Designing an antibody Fv against profilin

The site on this fungal profilin, an actin-binding protein, is made of helices and loops where nonpolar side chains lie among charged groups, hydroxyls and exposed backbone. A binder must cover the nonpolar surface while paying for the water it strips from the polar groups. All structures and binding effects here are computed estimates, still to be confirmed by experiment.

Target: MSWQAYVDSNLLGTGHVSQAAIYGLNGGEWAKSAGFQLNANEVKEITDAFSNSQAVLASGVHVNGVKYLTIRAEENLIYAKKGAEGICIAKTNQAFLVGTYKEGIQPGNCNKVVEGLADYLKSTGY

Starting Fv: VH: QVQLVQSGAEVKKPGASVKVSCKAFGYTSTNYSDHWVRQAPGQGLEWVGWIQHIGGSTNYAQKFQGRVTMTRDTSISTAYMELSRLRSDDTAVYYCARNSLPEDDQIIWGQGTMVTVSS VL: DIQMTQSPSSVSASVGDRVTIACRASESVYGFLNWYQQRPGKAPQLLIYAASKLASGVPSRFSGSGSGTDFTLTINSLQPEDFATYYCQQGFFKPKTFGGGTKLEIK

Backbone model:
Amino acid sequence: MSWQAYVDSNLLGTGHVSQAAIYGLNGGEWAKSAGFQLNANEVKEITDAFSNSQAVLASGVHVNGVKYLTIRAEENLIYAKKGAEGICIAKTNQAFLVGTYKEGIQPGNCNKVVEGLADYLKSTGY
Amino acid sequence: QVQLVQSGAEVKKPGASVKVSCKAFGYTSTNYSDHWVRQAPGQGLEWVGWIQHIGGSTNYAQKFQGRVTMTRDTSISTAYMELSRLRSDDTAVYYCARNSLPEDDQIIWGQGTMVTVSS
Amino acid sequence: DIQMTQSPSSVSASVGDRVTIACRASESVYGFLNWYQQRPGKAPQLLIYAASKLASGVPSRFSGSGSGTDFTLTINSLQPEDFATYYCQQGFFKPKTFGGGTKLEIK
Repeated sequence: MSWQAYVDSNLLGTGHVSQAAIYGLNGGEWAKSAGFQLNANEVKEITDAFSNSQAVLASGVHVNGVKYLTIRAEENLIYAKKGAEGICIAKTNQAFLVGTYKEGIQPGNCNKVVEGLADYLKSTGY
Repeated sequence: QVQLVQSGAEVKKPGASVKVSCKAFGYTSTNYSDHWVRQAPGQGLEWVGWIQHIGGSTNYAQKFQGRVTMTRDTSISTAYMELSRLRSDDTAVYYCARNSLPEDDQIIWGQGTMVTVSS
Repeated sequence: DIQMTQSPSSVSASVGDRVTIACRASESVYGFLNWYQQRPGKAPQLLIYAASKLASGVPSRFSGSGSGTDFTLTINSLQPEDFATYYCQQGFFKPKTFGGGTKLEIK
């Protein structure tokens, strides 16, 4: 199964995620939805936050050119919001997953799907 | 050809511990987790937990939390499951299973280790 | 824990028959659903992963379908080697949970 199939089927295809991507912790793009892009500064900000969350908790996190206010940031997980929109970022051993939601999607459902895929990938050795 | 070979059958008394090994032969991938699954006589399959090769992270079913420890020794390609404070209802065949999806589209199972707990 | 319910618990069938086995999850597991075959005295083997993908080396007479809570394993043109016990397993929630199994017997 390709990395793009995980984005298309197991993230976007659930109906609980508006945009999605999988990036390697080394910064490599493994797969993404159309119109989604992380630049090098955004990738670094995210990967740094997994080691030390103080900056993103203080100043927010930037994803696909949008600033989100951080609600929760832990070693393997970031939740952030911008009004009725938001993101969930979950870390695996080798990658991080991004899922976004917009108005009309329950944040908890987006979080569940993104974290569920991250846990699944960990159980396969990623 | 890839093969997982488990340690031999064990007979234990209640209150003892058991440590089952699972050695891989012919395997070269680094992106995998080793799962442990048990099956009591005449019963279905029950997931115990996994250990991730890279980093050694573990995840245990809550039922076994506090009694199970999973480790690995990468130098000899061997995973271990230790279950303590054994009870008669721990009698089962214990399987290791190596999961390397999505990379290899494979799950490879060991032959199973019968653990019998009797007084 | 997510409860996985298989039906039927056993089925008798003849070589050449089409057999369908159902698996229902207590809440959506989205598509994180595996099927295993276990022959008597042997370890389980993966048949289907991600609800519908055939594992390497699995004959095309096996197919999986479904999403969300309702999943089906179908065996077209049953062969003698297909008489075994079949388990579904969800991989989305912790802990990973198996269905109770379906024993497929020769009639």

Binder residues are marked HC (heavy chain) or LC (light chain), and unmarked residues are profilin's. Numbering is sequential along each chain. Each step makes one or two swaps in the parent sequence, the best design so far.

1. HC S33A replaces a CDR-H1 serine that touches Ser123 and hydrogen-bonds to the backbone of Lys122 and Gly125. Predicted binding is stronger than the parent's, and the swap is kept. The alanine retains only the Ser123 contact, while HC Leu101 gains one with Tyr126. The hydroxyl's bonds may not have repaid the cost of burying it.

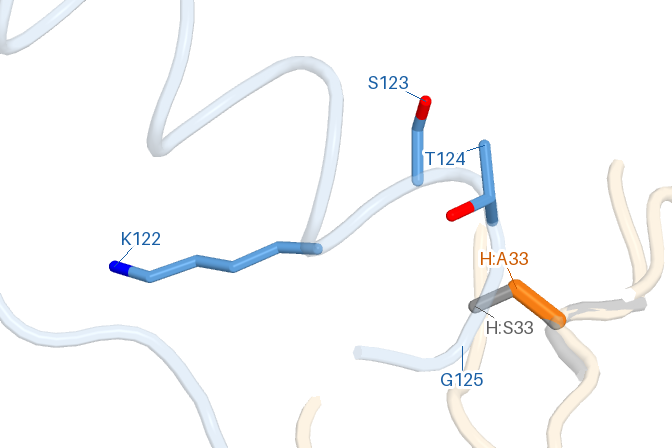
HC S33A, with the old side chain gray, the new one orange, and profilin's Lys122 through Gly125 blue. The close-ups each come from a single predicted structure, whose polar contacts are dashed; the text follows the consensus of the predictions, so the two can differ.

2. HC L101A shortens the CDR-H3 leucine resting on Tyr126. It is modelled as a strongly affinity-enhancing swap and is carried forward. HC Ala101 lies against Thr124 and bonds to it through its own backbone, suggesting that a smaller side chain lets the loop settle closer.

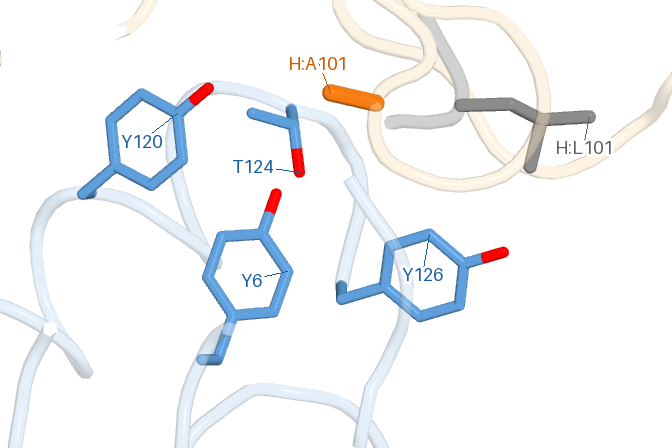
HC L101A beside Tyr6, Tyr120, Thr124 and Tyr126.

3. HC H35S and HC W50H replace a histidine bonded to the Ser123 backbone and a tryptophan covering Lys122 and Ser123. The pair hurts predicted binding badly and is dropped. No reliable structure emerges. Shrinking both residues probably leaves this helix end poorly supported, but their effects cannot be separated.

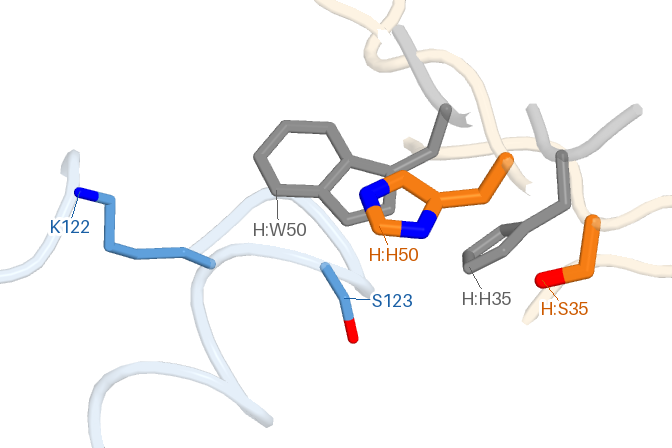
HC H35S and HC W50H beside Lys122 and Ser123.

4. HC Q52S shortens a CDR-H2 glutamine that touches Gly125 and hydrogen-bonds to Asn93 and the Lys122 backbone. Computed binding is far weaker than that of the parent sequence, which stands. Serine only grazes Asn93, and HC Ile54 loses its backbone bond to that residue. Serine seems too short to maintain this polar network.

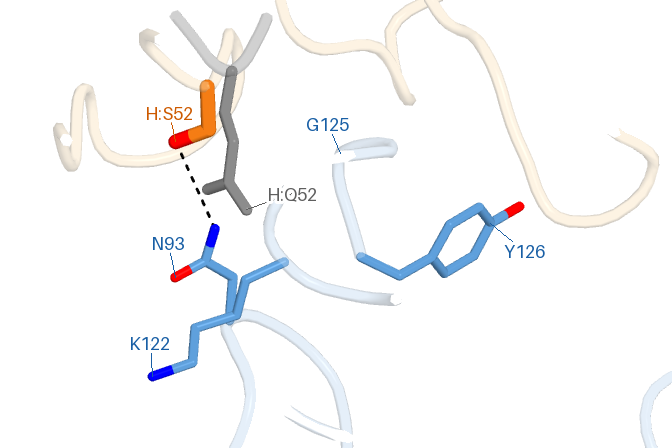
HC Q52S beside Asn93, Lys122 and Gly125.

5. LC G31N and LC F32Y alter CDR-L1, where the glycine has no steady contact and the phenylalanine meets Asn10, Leu117 and Tyr120. The pair is predicted to enhance affinity, and both are kept. Each new side chain hydrogen-bonds to Asn10, and the ring keeps its packing. These bonds plausibly outweigh losses elsewhere, including a salt bridge from LC Lys94 to Asp119.

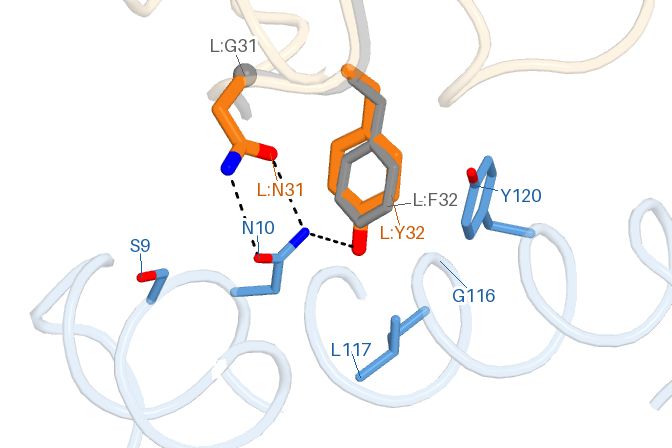
LC G31N and LC F32Y beside Asn10, Leu117 and Tyr120.

6. LC K96Y replaces a CDR-L3 lysine that just brushes Ser123. The swap is neutral for predicted binding and is not retained. Tyrosine rests against Ser123, but LC Phe93 loses contact with Lys112, so gain and loss may cancel.

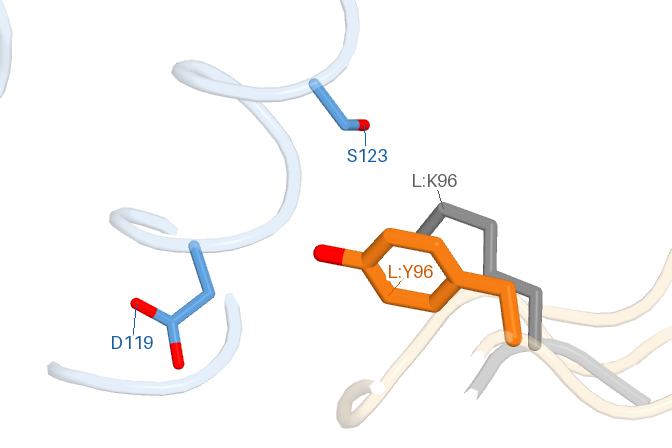
LC K96Y beside Asp119 and Ser123.

7. HC Q52S returns, now with LC G91L. The glutamine bonds to Asn93 and the Lys122 backbone, while the CDR-L3 glycine scarcely reaches Tyr120. Modelled binding is stronger than the parent's, and both swaps go forward. HC Ser52 merely skims Gly125, whereas LC Leu91 packs against Tyr120. Given step 4, covering that ring is the likelier source of the gain, although the leucine is not tested alone and the parent has since changed.

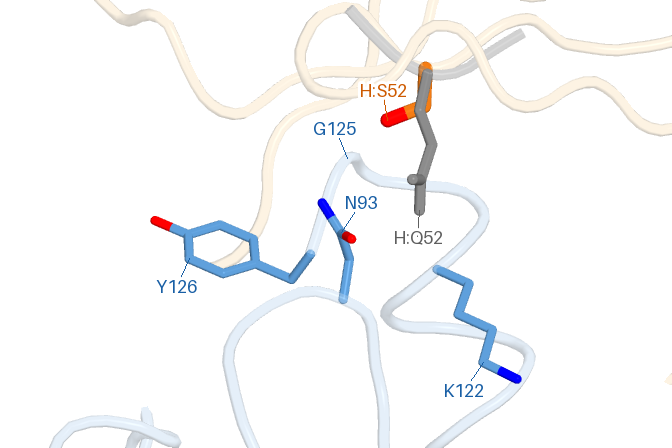
HC Q52S beside Asn93, Lys122, Gly125 and Tyr126.

8. HC A33H and HC S100H replace an alanine nestled against Ser123 and Thr124 and a serine at the edge of Thr124. The pair is computed to be sharply affinity-reducing and is discarded. HC His33 bonds to the Lys122 backbone and touches Ser123 and Gly125, HC His100 remains peripheral, and HC Asn31 loses Tyr126. Crowding or burial of polar rings may cost more than the new bond returns.

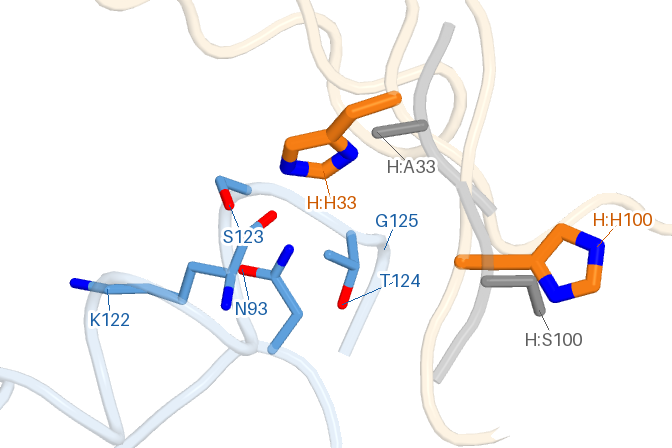
HC A33H and HC S100H beside Asn93 and Lys122 through Gly125.

9. HC I54G removes a CDR-H2 side chain in faint contact with Asn93 and Gln94. The swap is predicted to be neutral for binding, so the parent stays. Glycine makes no lasting contact, and the isoleucine apparently contributes little at this stage.

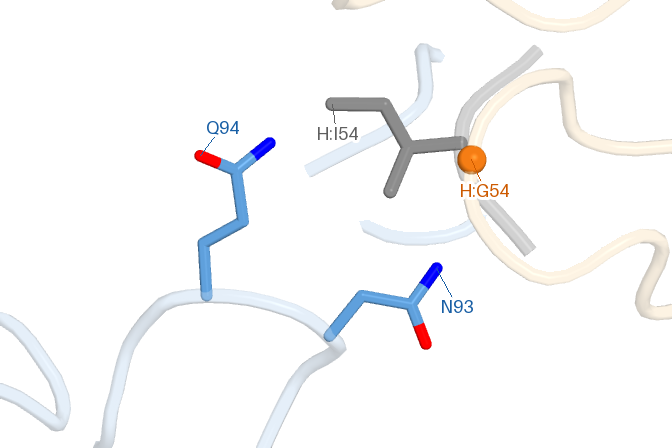
HC I54G beside Asn93 and Gln94.

10. HC S100N and LC F92H change the serine bordering Thr124 and a CDR-L3 phenylalanine lying across Lys112 and Gly116. Expected binding is much weaker than the parent's, and neither is kept. HC Asn100 stays marginal, while LC His92 holds only Gly116 and LC Phe93 also lets go of Lys112. Lost nonpolar packing along the lysine is a plausible cause, though neither swap is isolated.

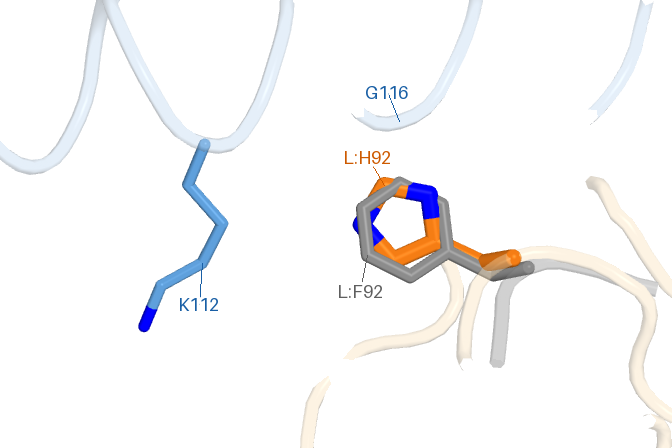
LC F92H beside Lys112 and Gly116.

11. HC N99F and HC A101V enlarge two CDR-H3 residues that touch Thr124, the alanine also through a backbone hydrogen bond. The pair is modelled as affinity-neutral and is left behind. HC Val101 gives up both interactions, but HC Phe99 still meets Thr124, HC Pro102 joins it, and HC Asn31 bonds to Tyr126. The new contacts may compensate for the old.

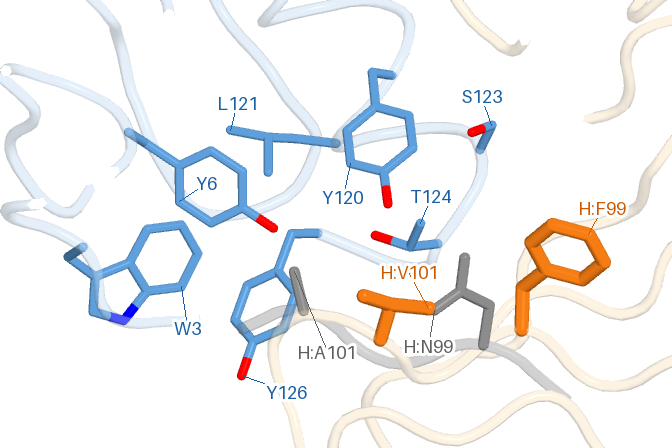
HC N99F and HC A101V beside Tyr6, Tyr120, Thr124 and Tyr126.

12. HC N31I replaces an asparagine that bonds to Gln94 and touches Tyr126, and LC Y32H replaces the tyrosine spanning Asn10, Leu117 and Tyr120. Together they greatly hurt predicted binding and are dropped. The binder shifts, with HC Ile31 meeting Trp30 and Tyr126, LC His32 retaining only Tyr120, and HC Ala101 leaving Thr124. Losing hydrogen bonds from both chains may unseat it.

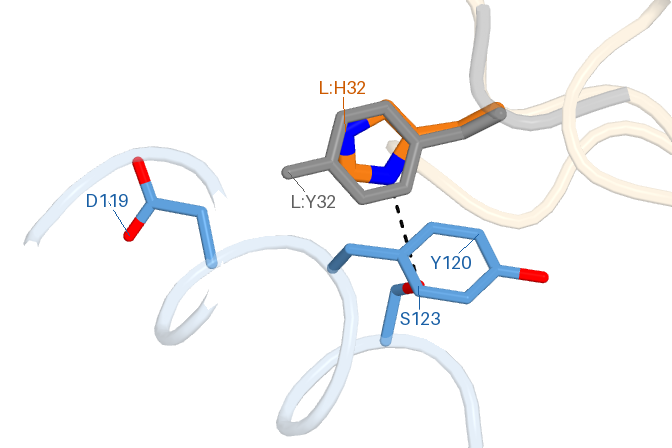
LC Y32H beside Asp119, Tyr120 and Ser123, with the old binder laid onto the new pose.

13. LC Y30G removes a ring lying on Thr14 and Val113, while LC L91Y enlarges the leucine against Tyr120. Computed binding is far weaker than that of the parent sequence, which is retained. The complex cannot be placed with confidence, so contacts offer no explanation. Lost packing, crowding or both could be responsible.

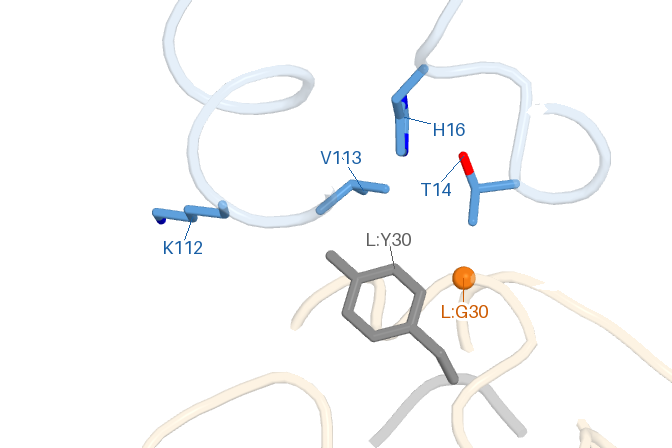
LC Y30G beside Thr14, His16 and Val113.

14. LC F92R puts a positive charge in place of the ring on Lys112 and Gly116. It is predicted to be strongly affinity-reducing and is not kept. Arginine finds no stable partner, the binder shifts, LC Phe93 leaves Lys112, and HC Ala101 loses its bond to Thr124. As step 10 also suggests, this position seems to need a nonpolar face, and repulsion from Lys112 may add to the penalty.

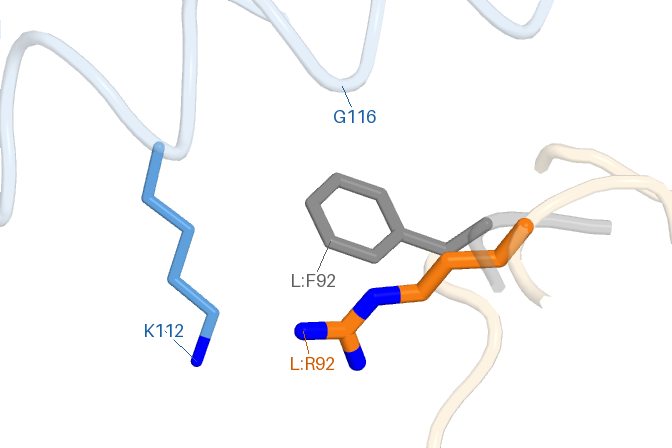
LC F92R beside Lys112 and Gly116.

The best design is that of step 7, carrying HC S33A, HC Q52S, HC L101A, LC G31N, LC F32Y and LC G91L. Its interface is confidently modelled, and its predicted binding is far stronger than the starting design's.

Final Fv: VH: QVQLVQSGAEVKKPGASVKVSCKAFGYTSTNYADHWVRQAPGQGLEWVGWISHIGGSTNYAQKFQGRVTMTRDTSISTAYMELSRLRSDDTAVYYCARNSAPEDDQIIWGQGTMVTVSS VL: DIQMTQSPSSVSASVGDRVTIACRASESVYNYLNWYQQRPGKAPQLLIYAASKLASGVPSRFSGSGSGTDFTLTINSLQPEDFATYYCQQLFFKPKTFGGGTKLEIK

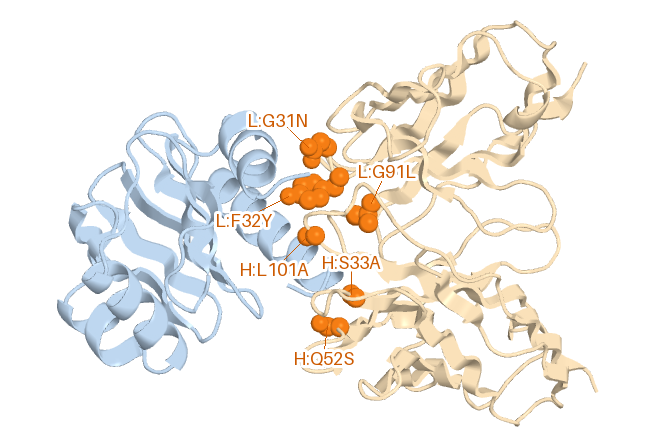
The final complex, with profilin pale blue, the binder pale orange, and side chains that differ from the start as orange spheres.

Around profilin's Ser123 and Thr124, the predictions favor small side chains, with alanine at HC 33 and HC 101, supported by the larger HC His35 and HC Trp50. Along the helices they favor aromatic and nonpolar cover: LC Tyr30 on Thr14 and Val113, LC Tyr32 and LC Leu91 on Tyr120, and LC Phe92 on Lys112 and Gly116. Polar groups appear useful where LC Asn31 and LC Tyr32 reach Asn10 and HC Asn31 reaches Gln94, while HC 54 and LC 96 tolerate the swaps tried.

The predictions disfavor arginine at LC 92 and shortening HC Gln52 on its own. With less certainty, because those swaps come in pairs, they also argue against adding bulk at HC 33 or shrinking the rings that cover the helices.